The starting design was a nanobody (VHH) directed at a gamma-butyrobetaine hydroxylase-like N-terminal domain-containing protein from Magnetococcales.

Target: MKLDQTRFGSAHLPTEIRQISAEKVLEITWENGLKSRYSMEALRVFCPCAECRGHTPDQKKLIDGKLDVTLKMIEPVGHYAVRLGFSDDHDSGIYDWEMLFDLDENMETYWKGYEAELQQAGKRRRPSVFAIKVV

Starting nanobody: QVQLVETGGGLVQPGGSLRLSCTASGFTISDSTMNWVRQAPGKGLEWLSSIFDPTGIKLYADSVKGRFTISRDNAKNTLYLQMNSLQPDDTAVYFCAKGKALIDEPTADYWGQGTQVTVSS

Modelled complex:
Amino acid sequence: MKLDQTRFGSAHLPTEIRQISAEKVLEITWENGLKSRYSMEALRVFCPCAECRGHTPDQKKLIDGKLDVTLKMIEPVGHYAVRLGFSDDHDSGIYDWEMLFDLDENMETYWKGYEAELQQAGKRRRPSVFAIKVV
Amino acid sequence: QVQLVETGGGLVQPGGSLRLSCTASGFTISDSTMNWVRQAPGKGLEWLSSIFDPTGIKLYADSVKGRFTISRDNAKNTLYLQMNSLQPDDTAVYFCAKGKALIDEPTADYWGQGTQVTVSS
């Protein structure tokens, strides 16, 4: 995706971020008034950090078992991104605005691909009972 | 020395509105992430809202779902929380805070002394 970089290095700038815990959703309102909604699971599954994405495409990890994950931290990174911390203690992903806009715009394709990868690997979105820590 | 002073609390009827103010000294409010956090009687701290520097991006918890609005006036070095449709469950001490917003365990570099809001039936 190619973006017009007019302010803060991004053609797409958010004005508001809303955490909707009951739905496990993060909602972004952009300057043009569009709203993007991201399941916290999707944000976790598509985490861009080196551990999750790797340094090359063939190093990408298939993240499973995150159906119930929630956000516990949102921190600005410069003017161009946020760092998200999740209830599974993963907090190394830096989500720039260009990535977030692309993720929303193409979510159907990315999610379908993810579901196919899970099926092929015999894995599930739902966490294992034995993998869940007592809260 | 960094100081944060909250004002605007008080007693209000259910359904009412209040506007809280937080005047900052010792730093420029638009250079830092600013937060509103509350503590209800006998409860822990609850993060409510943040505003990021310098983009002005606003963050909200679902507990304040469209009822509260964070804003700032850079000329007055003042952070605001407009609170509408107040309910008894909003009764708390409200704190202005400077620093990183940890949503499930609110911490901050600097805290104000808080202002009491009481929503009485």

Residues are numbered sequentially along each chain, not by an antibody scheme. All structures and binding effects here were computed, not measured.

Binder Lys58, Tyr60 and Asp62 formed backbone hydrogen bonds along the target strand from Thr15 to Gln19. In CDR2, Ile57 lay against target Pro14, Ile17 and Trp97, and Phe52 against target Ile74 and Pro76. CDR3 covered the target strand from Lys72 to Glu75, with binder Lys100 forming a salt bridge to that glutamate.

## Positions 33 and 59

Changing binder threonine 33 to isoleucine and leucine 59 to tryptophan gave a predicted loss. Ile33 rested on target Pro76, which threonine had only grazed, while Trp59 met target Ile17 and Ile74 as leucine had. These contacts did not explain the loss, and neither substitution was tested alone.

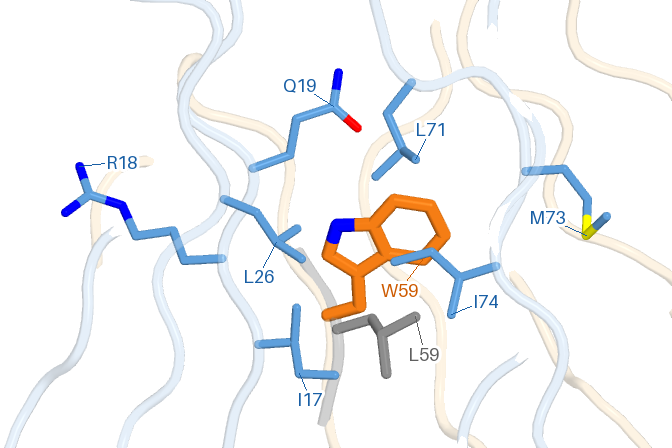
Leucine 59 to tryptophan, with the old side chain gray, the new one orange, and target residues including Ile17 and Ile74 blue. Each close-up shows one of several predicted models, with close polar atoms joined by dashes; some don't hold up in repeat predictions, and the text doesn't count them.

## Position 52

The candidate with phenylalanine 52 to tyrosine ranked worse than the start. Phenylalanine had sat against target Ile74 and Pro76, whereas the tyrosine variant could not be placed reliably. The added hydroxyl may have been costly to bury on this nonpolar patch.

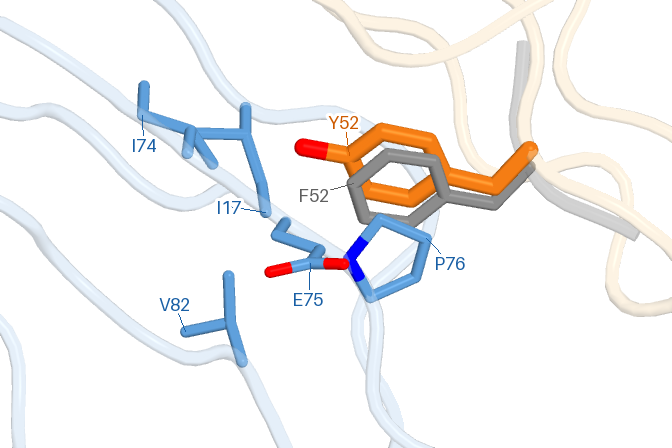
Phenylalanine 52 to tyrosine, near target Ile74, Pro76 and Val82.

## Position 102

Substituting leucine 102 to proline left the ranking essentially unchanged, so the start remained the current lead. Leucine had leaned on target Met73; proline only brushed target Lys72, and binder Ile103 also lost touch with that methionine. Packing there apparently contributed little.

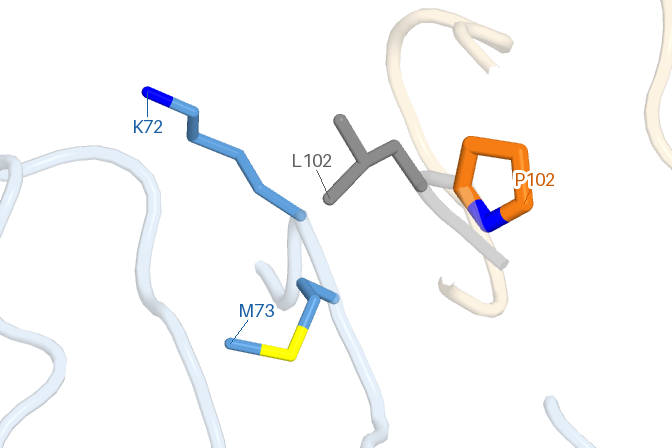
Leucine 102 to proline, beside target Lys72 and Met73.

## Position 104

With aspartate 104 to glutamate, the modelled interaction got stronger, and this candidate became the current lead. Aspartate had simply rested against target Lys72. Glutamate kept that contact and added hydrogen bonds to target Thr70 and, backbone to backbone, to Lys72. Its extra methylene probably gave the same charge a more useful reach. Binder Ile103 meanwhile exchanged target Met73 for Leu71.

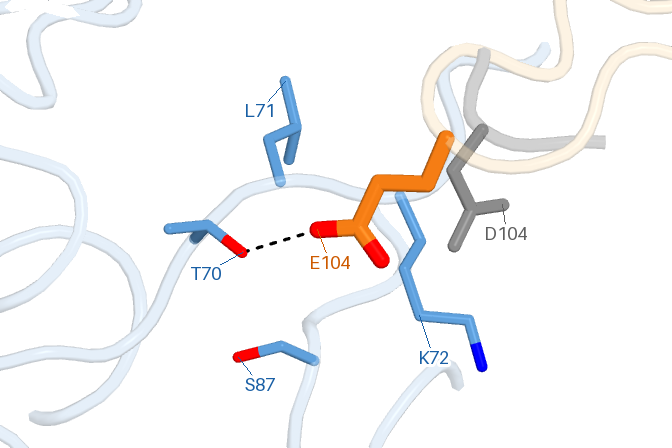
Aspartate 104 to glutamate, with target Thr70, Leu71 and Lys72.

## Positions 57 and 103

Pairing isoleucine 57 to valine with isoleucine 103 to tyrosine produced a large predicted loss. The shorter Val57 no longer reached target Trp97. Tyr103 gained a hydrogen bond to target Gln19 but lost the backbone bond to target Lys72. Hydrogen bonds from binder Ala101 to target Ile74 and binder Glu104 to target Thr70 also disappeared. Either poorer CDR2 packing or a displaced CDR3 could have been responsible.

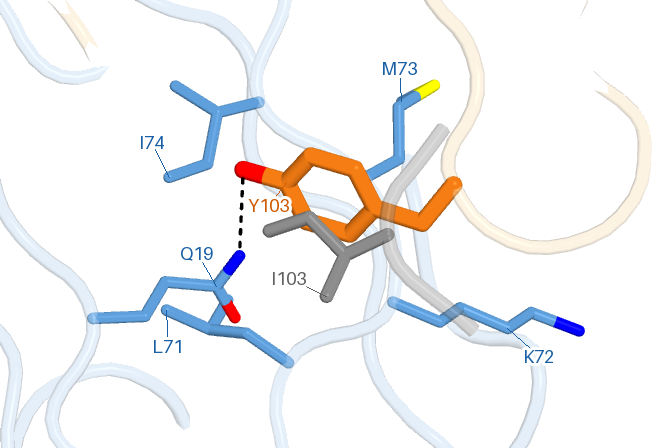
Isoleucine 103 to tyrosine, among target Gln19, Lys72 and Ile74.

## Positions 52 and 104

A candidate combining phenylalanine 52 to leucine with glutamate 104 to aspartate ranked far worse. In the current lead, Phe52 spanned target Ile74, Pro76 and Val82; leucine reached only Pro76. Asp104 gave up glutamate's hydrogen bonds, and binder Lys100 lost its salt bridge. The earlier comparison at position 104 suggested that aspartate contributed, leaving leucine's share unknown.

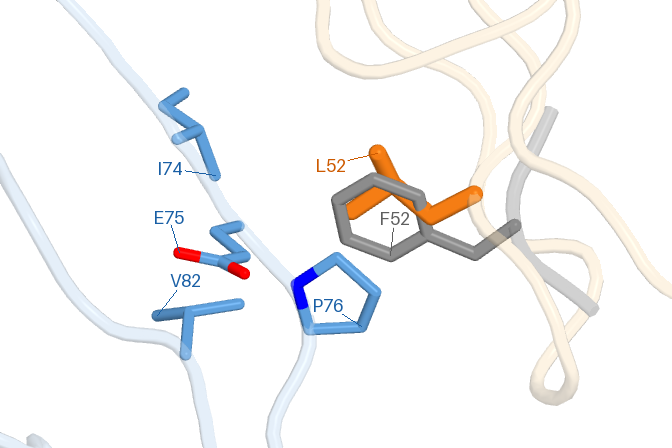
Phenylalanine 52 to leucine, facing target Ile74, Pro76 and Val82.

## Position 52 with Glu104 present

On the current lead, phenylalanine 52 to tyrosine made the modelled interaction much weaker. Packing against target Ile74, Pro76 and Val82 gave way to an uncertain placement, again suggesting that a hydroxyl was a poor match for these hydrocarbon side chains.

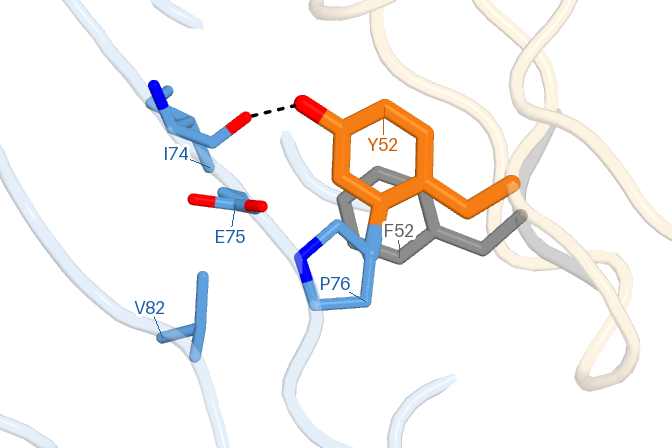
Phenylalanine 52 to tyrosine, alongside target Ile74, Pro76 and Val82.

## Positions 56 and 59

Glycine 56 to asparagine together with leucine 59 to methionine ranked worse. Binder position 56 still only skimmed target Thr15, and Met59 retained target Ile17 and Ile74. Elsewhere, binder Phe52 lost target Val82 and the salt bridge to target Glu75 broke, suggesting an indirect effect of one or both substitutions.

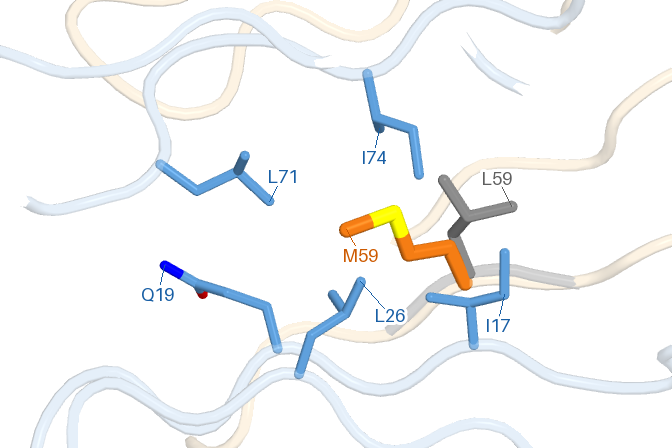
Leucine 59 to methionine, near target Ile17, Gln19 and Ile74.

## Position 57

A large predicted loss followed from isoleucine 57 to methionine. Isoleucine had nestled among target Pro14, Ile17 and Trp97, but methionine yielded no dependable arrangement. Although also hydrophobic, its longer, more flexible chain may have fitted this site poorly.

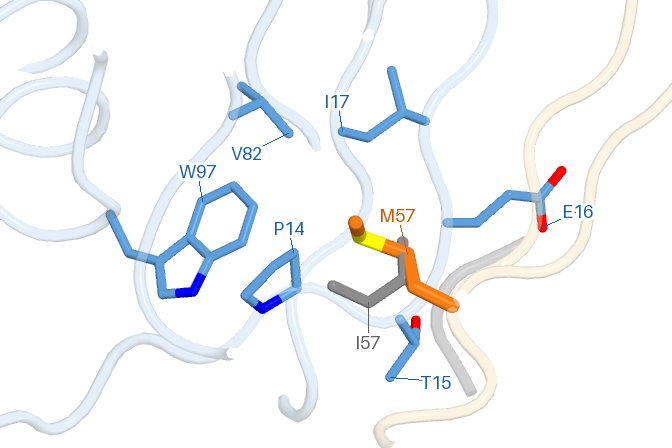
Isoleucine 57 to methionine, with target Pro14, Ile17 and Trp97.

## Position 55

The modelled interaction got weaker on changing threonine 55 to glutamine. Glutamine stayed against target loop residue His79 and hydrogen-bonded to its backbone, but lost threonine's contact with target Phe8. The new bond may not have repaid the lost packing and the cost of ordering a longer side chain.

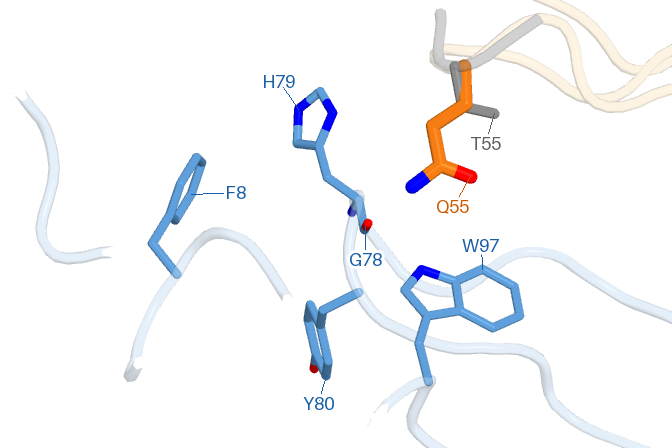
Threonine 55 to glutamine, beside target Phe8 and His79.

## Methionine at position 52

Phenylalanine 52 to methionine ranked worse than the current lead. Methionine held target Pro76 and Val82 but not Ile74, and binder Thr55 parted from target Phe8. A flexible chain probably covered this surface less well than a broad, rigid ring.

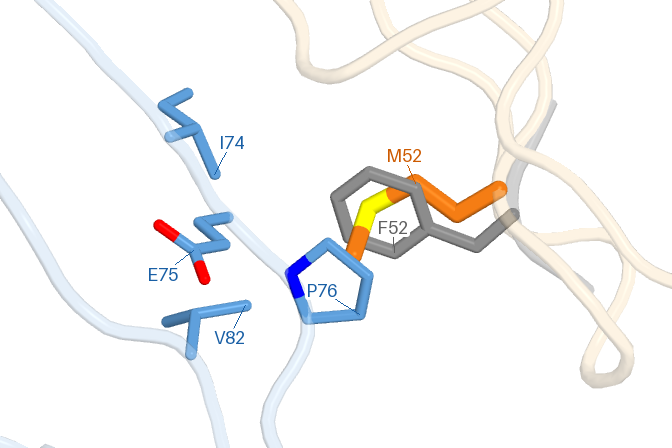
Phenylalanine 52 to methionine, near target Ile74, Pro76 and Val82.

## Position 103

Isoleucine 103 to leucine brought a large predicted gain and joined Glu104 in the current lead. Like isoleucine, leucine contacted target Gln19, Leu71, Lys72 and Ile74 and bonded to the Lys72 backbone. Binder framework residue Trp47 now also met target Gln19. Moving the branch point outward may have improved the fit, though the contacts hardly explained so large an effect.

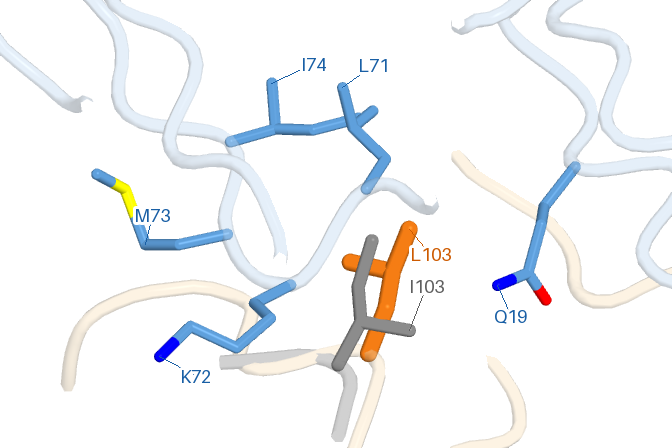
Isoleucine 103 to leucine, among target Gln19, Leu71, Lys72 and Ile74.

## Position 52 with Leu103 present

Applied to this lead, phenylalanine 52 to tyrosine ranked far worse. Phenylalanine had still covered target Ile74, Pro76 and Val82, and tyrosine again left the binding geometry unresolved. The CDR3 substitutions evidently did not offset the hydroxyl's cost.

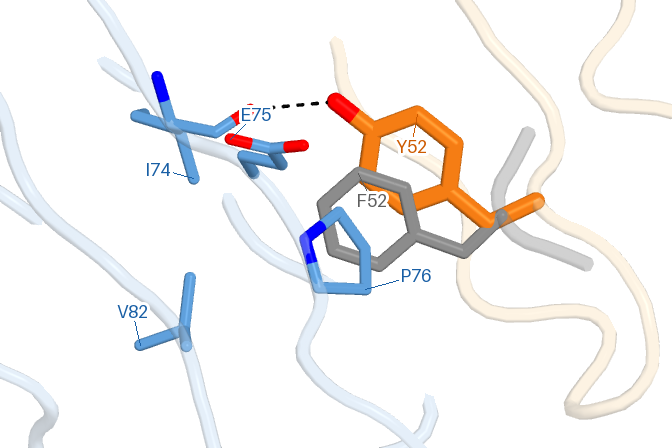
Phenylalanine 52 to tyrosine, with target Ile74, Glu75, Pro76 and Val82.

## Lysine at position 57

With isoleucine 57 to lysine, the modelled interaction became much weaker. No trustworthy placement replaced isoleucine's fit against target Pro14, Ile17 and Trp97. Lysine is long and unbranched like methionine, so shape may have mattered in both cases, with charge burial a possible further penalty.

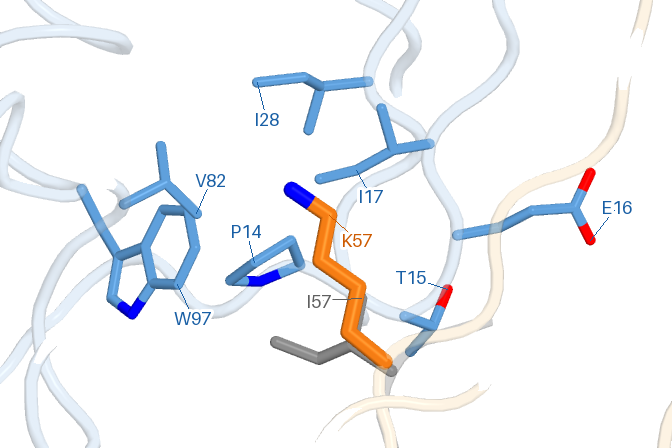
Isoleucine 57 to lysine, laid onto the earlier design's pose beside target Pro14, Ile17 and Trp97.

## Position 101

Changing alanine 101 to phenylalanine caused a large predicted loss. Alanine's backbone hydrogen bond to target Ile74 vanished, and the ring scarcely reached target Met73. Binder Trp47 and Leu103 also lost target Gln19 and Leu71, respectively. The added bulk likely pushed CDR3 out of alignment with the strand.

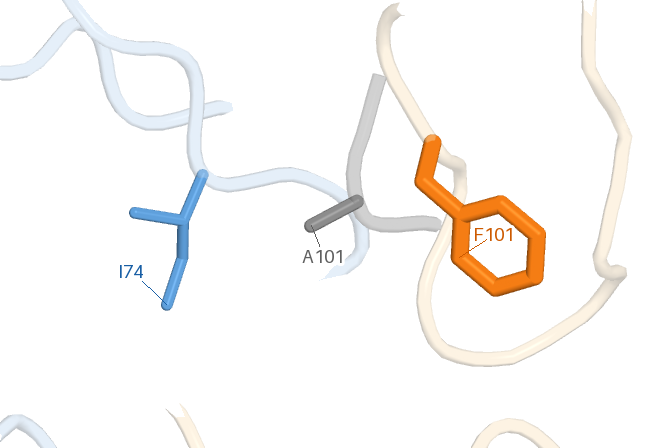
Alanine 101 to phenylalanine, next to target Ile74.

## Positions 53 and 54

The candidate carrying aspartate 53 to proline and proline 54 to glycine ranked better and became the current lead. Pro53 settled onto target Pro76, which aspartate had merely grazed. Gly54 kept little of proline's contact with target His79, and binder Phe52 lost target Ile74. A nonpolar ring followed by a flexible glycine may have suited this turn, but their contributions were not separated.

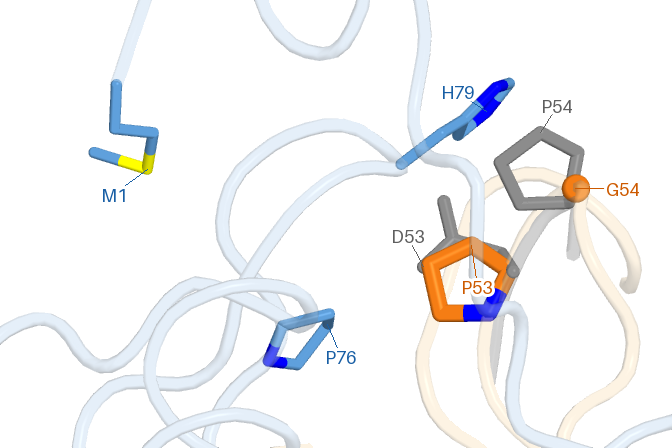
Aspartate 53 to proline and proline 54 to glycine, near target Pro76 and His79.

## Overall ranking and target preferences

The best design carried Pro53, Gly54, Leu103 and Glu104. It ranked far better than the start, and its interface was predicted with confidence.

Final nanobody: QVQLVETGGGLVQPGGSLRLSCTASGFTISDSTMNWVRQAPGKGLEWLSSIFPGTGIKLYADSVKGRFTISRDNAKNTLYLQMNSLQPDDTAVYFCAKGKALLEEPTADYWGQGTQVTVSS

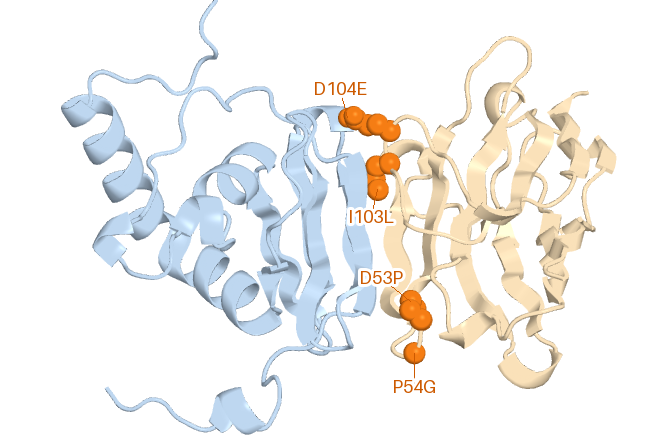
The whole final complex, with the target pale blue, the binder pale orange, and side chains that differ from the start as orange spheres.

The predictions favored a binder that paired its backbone with the target's strands: binder Lys58, Tyr60 and Asp62 along target Thr15 to Gln19, and binder Ala101 and Leu103 with target Ile74 and Lys72.

Around those bonds, they favored closely fitted nonpolar side chains: phenylalanine at binder position 52 over target Pro76 and Val82, isoleucine at 57 against target Pro14, Ile17 and Trp97, and leucine at 103 between the strands. Glutamate was preferred to aspartate at binder position 104, where it reached target Thr70, and proline and glycine were preferred as a pair at 53 and 54.

They disfavored tyrosine or methionine at binder position 52, long unbranched chains at 57, glutamine at 55 and a bulky ring in place of alanine at 101.